Q: The target is a Retrotransposon Copia-like N-terminal domain-containing protein from Prunus.

Target sequence: MGEKVESTTTVTNATTTIISESEANPNMKLCSVLLTGFNYIPWSRAVTLALGGKSKLEYINGKIPAPDDGDPKFEEWLSKDQLVMSWILNSMGPQVAKMFSYSDSSQNLWESLKEMYEQQDNAARIFELKREIAEA

Starting minibinder: SMEELMEFIRELLKTNSPEEVFEILLQIIFEAMEENNVTSKKEYRAALKMVFKAYGALFEVMGDIELEKEEEEGGGGEENN

Computed backbone of the complex, before any changes:
């Protein structure tokens, strides 16, 4: 009965297929493990795979940029983008999610996360270089 | 300053895990955002830059502490940097 979410697939009438589209629930998680400060790599891979499986990967890889504000398609794009963004935020630990919840698009959110967590990789590489110099 | 942030982080790490320290830093930044009624994109971006700085500083301090620990435990002849 609760086919409130517009499933554009209106699919095959198969309950399983309809459920998959009608469950475009903003509260859904994309990964069973929440993003913390220290598990970005496996988390990001799991989320990327989940989005790929939902045909939503283009919202984080730059292939479906926001239309201009005056474009008639802006509201439709925004609705879908906000759904993807909510899935990503729900897959994050609550304090991290708070700080990133002000992002204005899924791509912006994803790139901000990538930028922040790449500092971990950069710091580890700098640490290894410092250690090699000290040992030489 | 970055140096003050790193010293603050070093003190926090004495009694907290790195995950706890990051949560503390996020809470400080979040409270500052609420106190200043951050609602604009410009202000949000500034707050997020502070989050980036805090995260980077945390890992830099963690790396420094680990290197200091290895120098103390290693005992090799070149430990007098």
């Amino acid at each position: 009965m609760g086919e409130k979410v517009e499933s554009t697939t209106t699919v095959t009438n198969a309950t399983t297929t309809i459920i998959s589209e009608s469950e475009a629930n903003p509260n859904m998680k994309l990964c069973s493990v929440l993003l913390t400060g220290f598990n970005y790599i496996p988390w990001s891979r799991a989320v990327t795979l989940a989005l790929g499986g939902k045909s939503k990967l283009e919202y984080i890889n730059g292939k479906i940029p926001a239309p201009d504000d005056g474009d008639p398609k802006f509201e439709e794009w925004l609705s879908k983008d906000q759904l993807v963004m909510s899935w990503i935020l729900n897959s994050m630990g609550p304090q991290v999610a708070k700080m990133f919840s002000y992002s204005d698009s899924s791509q912006n959110l994803w790139e901000s996360l990538k930028e922040m967590y790449e500092q971990q990789d950069n710091a580890a590489r700098i640490f290894e270089l410092k250690r090699e110099i000290a040992e030489a | 300053s970055m140096e003050e942030l790193m010293e603050f982080i070093r003190e926090l790490l004495k009694t907290n895990s790195p995950e706890e320290v990051f949560e503390i830093l996020l809470q400080i930044i979040f409270e500052a955002m609420e106190e200043n009624n951050v609602t604009s994109k410009k202000e949000y971006r500034a707050a997020l830059k502070m989050v980036f700085k805090a995260y980077g500083a945390l890992f830099e301090v963690m790396g420094d502490i680990e290197l200091e620990k290895e120098e103390e435990e290693g005992g090799g002849g070149e430990e007098n940097n």

Every structure and effect on binding here comes from computation, not experiment.

Characterise the predicted outcome of the binder mutations L26→I/F52→I.

A: Greatly improved binding, making this the running best. I26, in helix 2, keeps leucine's contacts with target Q95, V96 and M99. I52, in helix 3, leaves target F100 but lies against E115, M116 and Q119. A compact, branched side chain may fit better there, though neither mutation is tested alone.

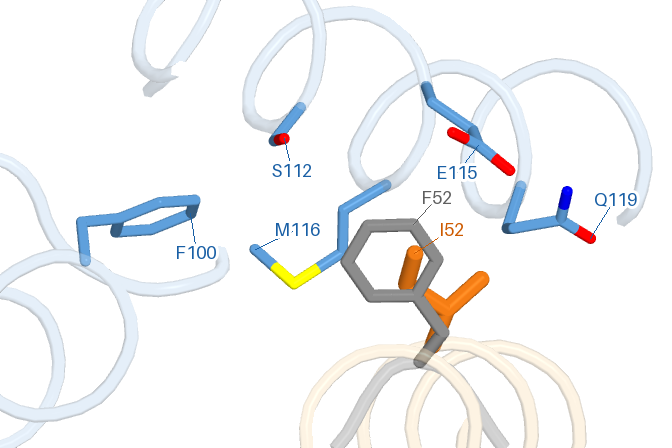
F52→I beside target F100, E115, M116 and Q119, with the old side chain gray, the new one orange and target residues blue. The close-ups each come from a single predicted structure, whose polar contacts are dashed; the description keeps to bonds found in a majority of the models.

Q: Is S17→T/I26→L/I52→F predicted to improve on the running best?

A: No, a large step backward. Loop position 17 makes no lasting target contact either way. L26 loses target V96 and M99, while F52 regains F100. Undoing both isoleucines is the likely cost.

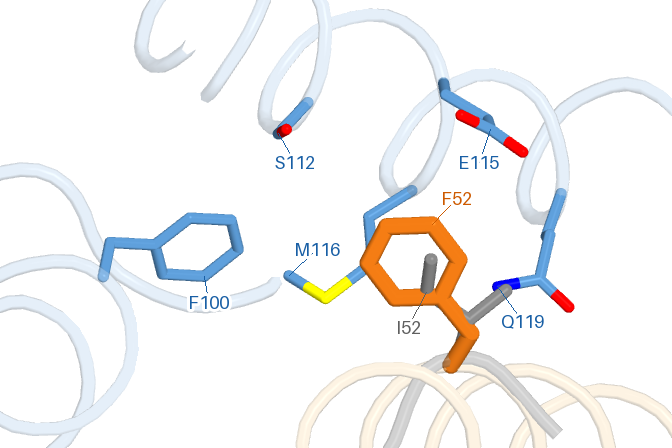
I52→F with target F100, E115, M116 and Q119.

Q: With P18→G/I52→F, is modelled binding tightened or loosened?

A: Loosened, by the look of it. Glycine nearly abandons proline's contact with target F38. F52 still meets target E115 and M116, but binder Y55 and F59 lose interactions with target Q120. The larger ring may disturb its neighbours.

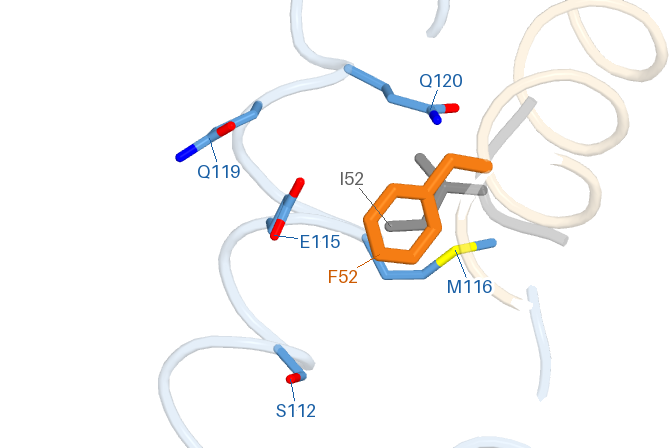
I52→F with target E115, M116, Q119 and Q120.

Q: Would P18→K/F59→Y tighten or loosen the predicted grip?

A: Loosen it. K18 still touches target F38. Y59 retains target F38 and Q120, reaches A123 and hydrogen-bonds to Q120. These gains leave the decline unexplained.

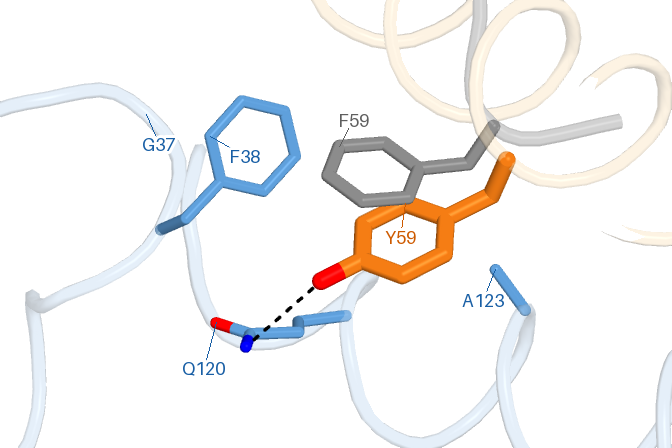
F59→Y with target F38, Q120 and A123.

Q: Does K41→G/Y44→I strengthen computed binding?

A: No, it gets much weaker, and the binder cannot be placed reliably. In helix 3, K41 forms a salt bridge with target D104, while Y44 rests against Y102 and hydrogen-bonds to S103 and the M99 backbone. Neither replacement side chain can make those polar links.

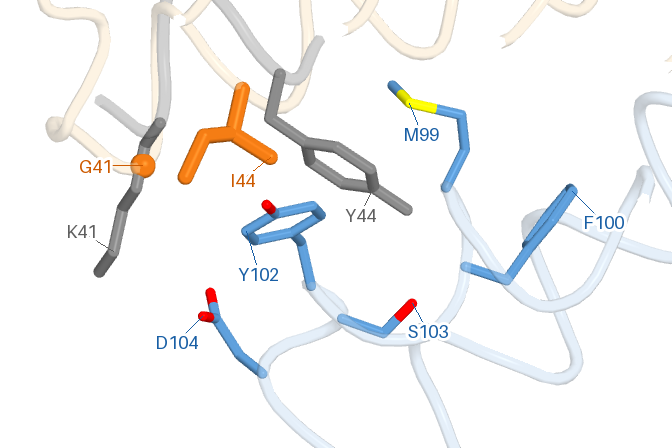
Y44→I and K41→G with target M99, Y102, S103 and D104.

Q: How does E34→Y/Y44→K alter predicted recognition?

A: It worsens sharply. E34 only grazes target Y102, and Y34 finds no stable partner. K44 still touches Y102 but loses tyrosine's hydrogen bonds. A flexible chain may substitute poorly for a ring here.

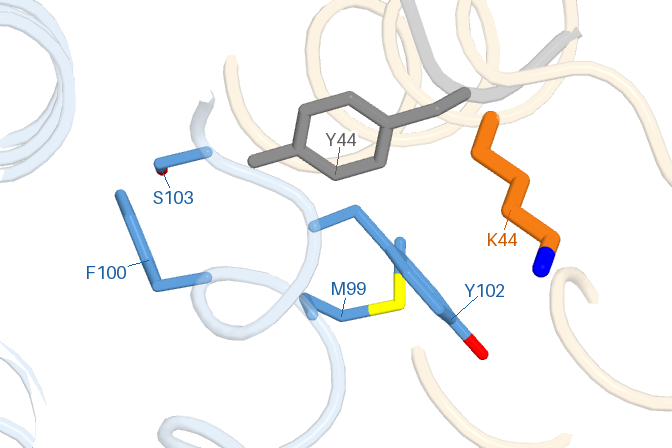
Y44→K with target M99, Y102 and S103.

Q: Characterise the expected outcome of F22→L/L58→W.

A: Severely impaired binding, with no dependable placement. F22, in helix 2, covers target G37 and M116, whereas L58 just brushes F38. Leucine may underfill the first site, or tryptophan crowd the second.

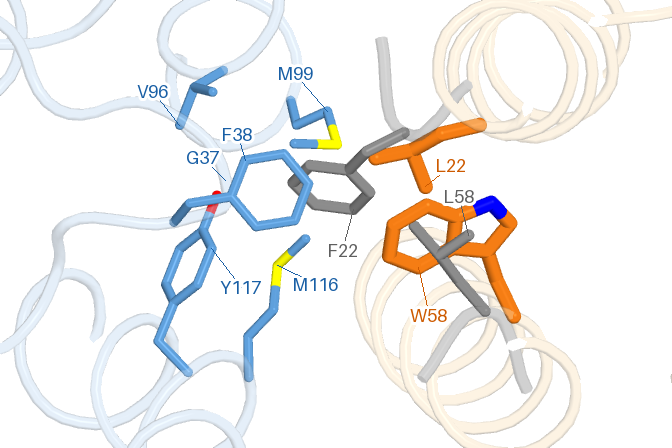
F22→L and L58→W with target G37, F38 and M116.

Q: Is F30→Q/R45→K/E71→L a predicted improvement?

A: Yes, and it becomes the running best. Q30 keeps target M99 but releases K98, and K45 preserves arginine's salt bridge to target D104. Where E71 has no steady partner, L71 meets target A134. That hydrophobic contact may extend helix 3's hold, but the credit cannot be divided.

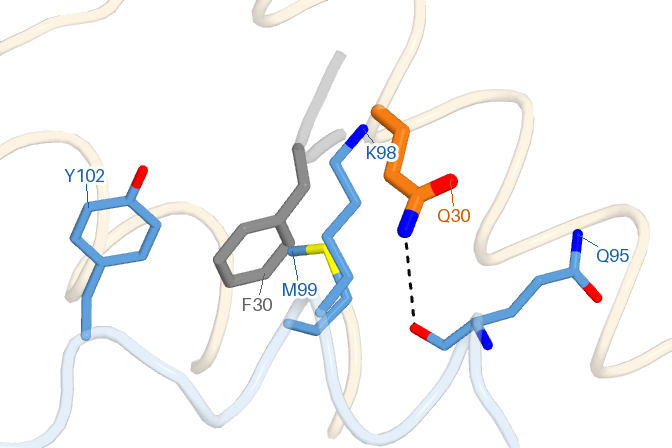
F30→Q with target K98 and M99.

Q: With P18→G/Y44→H, is modelled binding tightened or loosened?

A: Seemingly neither, so the running best stays. G18 again nearly loses target F38. H44 keeps a ring against target Y102, without the hydrogen bond Y44 now makes to it. That bond looks dispensable, and glycine's tolerance here points toward F52 as the earlier cost in P18→G/I52→F.

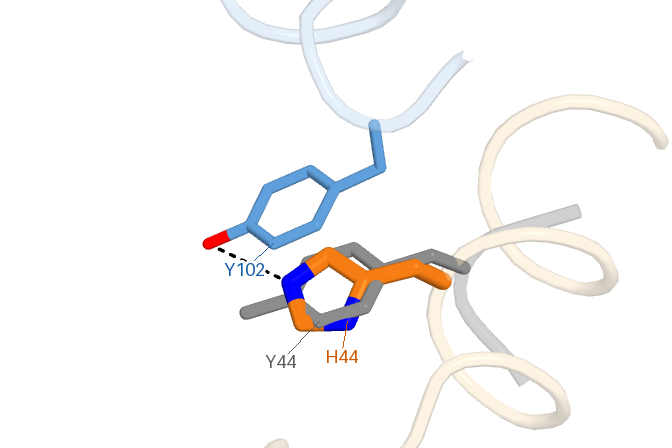
Y44→H with target Y102.

Q: Would E23→H/Y55→Q tighten or loosen the computed grip?

A: Loosen it greatly, leaving the binder's position uncertain. E23 touches target Q95. Y55 lies against target G37, M116 and Q119, hydrogen-bonding to Q120 and the G37 backbone. Glutamine probably cannot bridge that loop and helix as tyrosine does.

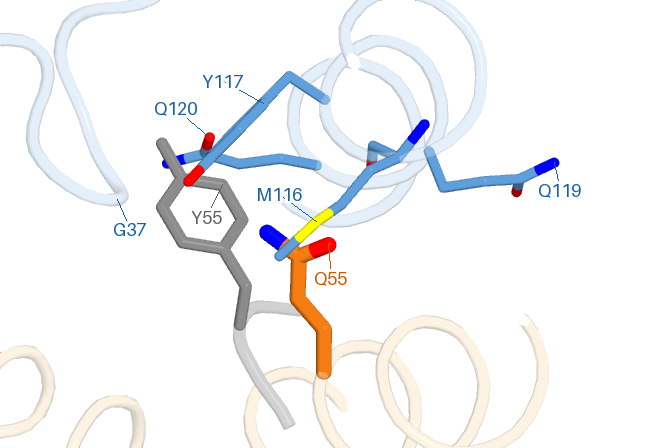
Y55→Q with target G37, M116, Q119 and Q120.

Q: Does E23→N/Y55→N/F59→V strengthen predicted binding?

A: No, it gets weaker. N23 retains target Q95. N55 hydrogen-bonds to target Q120 and the M116 backbone but loses G37 and Q119, while V59 trades F38 for A123. Both smaller side chains withdraw from the target loop, suggesting that aromatic reach matters.

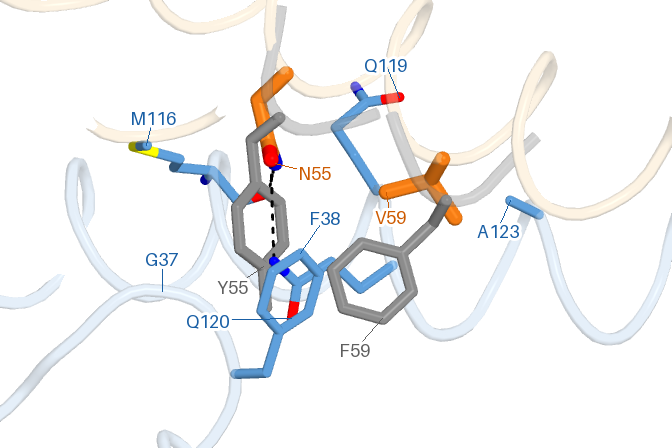
Y55→N and F59→V with target G37, F38, M116 and Q120.

Q: How does L58→F/E70→R alter modelled recognition?

A: It worsens. F58 makes fuller contact with target F38, and R70 touches F127. However, E70's salt bridge with target R131 gives way to two neighbouring positive charges, whose repulsion plausibly outweighs those gains.

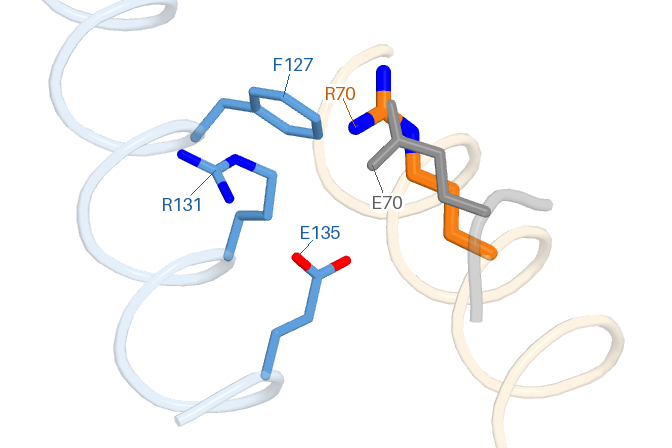
E70→R with target F127 and R131.

Q: Characterise the computed outcome of K45→A/G63→P.

A: Heavily impaired binding. Alanine forfeits the salt bridge to target D104. P63 touches target F127 more than glycine does, but proline lacks the backbone hydrogen a helix needs. It may distort helix 3, where I52 and Y55 both lose target Q119.

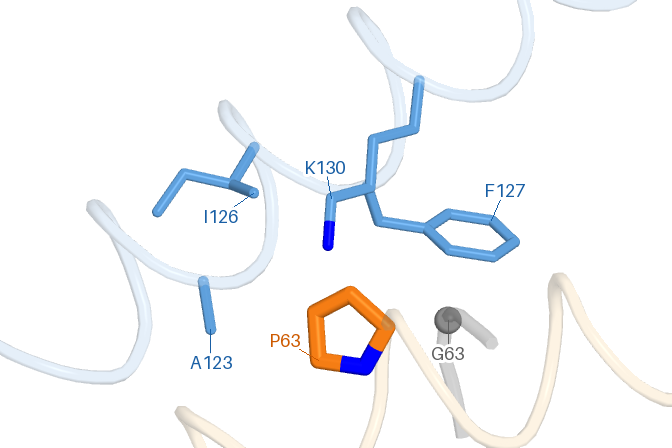
G63→P with target I126, F127 and K130.

Q: Is E23→L/L58→Q/L67→F expected to beat the running best?

A: No, it falls far behind and has no trustworthy pose. E23 touches target Q95, L58 skims F38, and L67 nestles among F127, K130 and R131. Phenylalanine might be too bulky there, but the cause is unresolved.

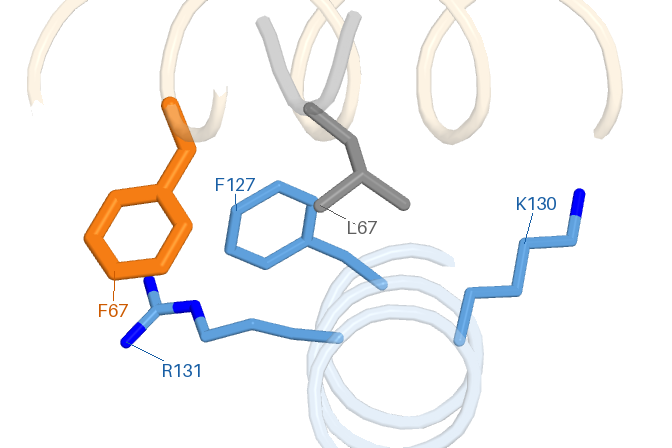
L67→F, laid onto the earlier design's pose, with target F127, K130 and R131.

Q: With M33→W/L48→W, is predicted binding tightened or loosened?

A: Loosened considerably. W33 keeps target M99 and adds Y102. W48 keeps target F100 but exchanges M99 for S112 and M116. Binder I26 loses target Q95 and the K45 salt bridge disappears, so the large rings may wedge the surfaces apart.

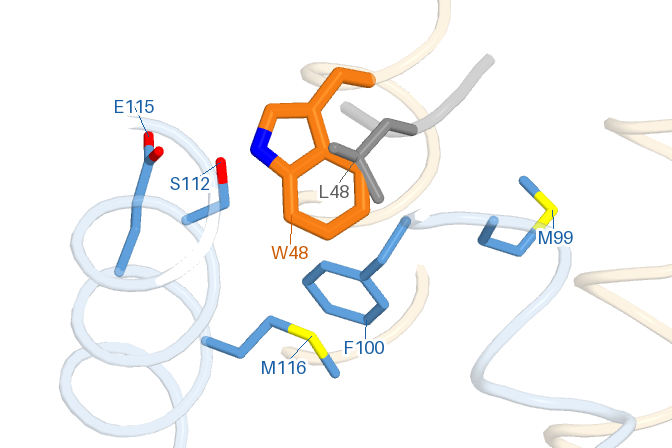
L48→W with target M99, F100, S112 and M116.

Q: Would E19→R/F22→I/K45→A tighten or loosen the expected grip?

A: Loosen it drastically, with no reliable arrangement emerging. The mutant replaces E19 against target F38, the ring against M116 and a charged partner of D104. Both F22 replacements and both K45→A mutants fare badly, though always alongside other mutations.

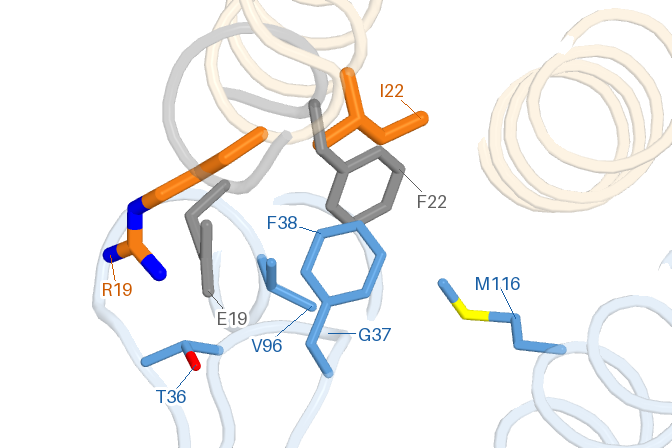
F22→I and E19→R with target F38 and M116.

Q: Does E23→L/Y44→H strengthen modelled binding?

A: Yes, and both mutations join the running best. L23 keeps the contact with target Q95, and H44 stays against Y102 without tyrosine's hydrogen bond. Since histidine brings no gain alongside G18, leucine may be the contributor, perhaps by setting an uncharged surface against Q95. If so, the trouble in the earlier L23 mutant lies with Q58 or F67.

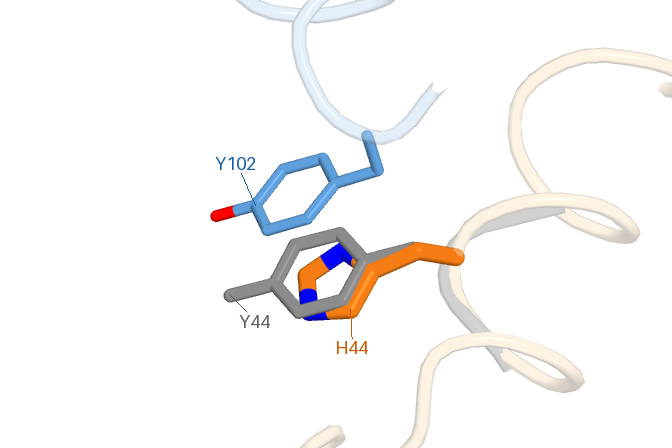
Y44→H with target Y102.

Q: Which design is best overall?

A: The one carrying E23→L/L26→I/F30→Q/Y44→H/R45→K/F52→I/E71→L, predicted to bind far better than the start, with a confidently modelled interface.

Its sequence: SMEELMEFIRELLKTNSPEEVFLILIQIIQEAMEENNVTSKKEHKAALKMVIKAYGALFEVMGDIELEKELEEGGGGEENN

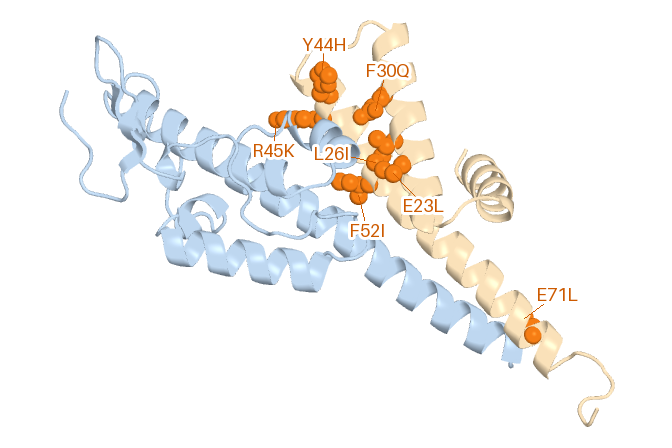
The whole final complex, with the target pale blue, the binder pale orange and side chains that differ from the start as orange spheres.

Q: What does this target want from a binder?

A: The predictions favor moderately sized hydrophobic side chains, I26, L48 and I52, over target V96, M99, F100 and M116, with L23 beside Q95. They favor aromatic F22, Y55 and F59 around target G37, F38, M116 and Q120, and histidine or tyrosine at binder position 44 against Y102. Further along helix 3, L67 and L71 meet target F127 and A134. Charges should be complementary: binder K41 and K45 face target D104, E60 and D64 face K130, and E70 faces R131.

The predictions disfavor tryptophans crowding target M99, shrinking the aromatics at binder positions 22 and 55, proline within helix 3, and removing or reversing the paired charges. Because every mutant combines mutations, these preferences for individual positions remain inferences.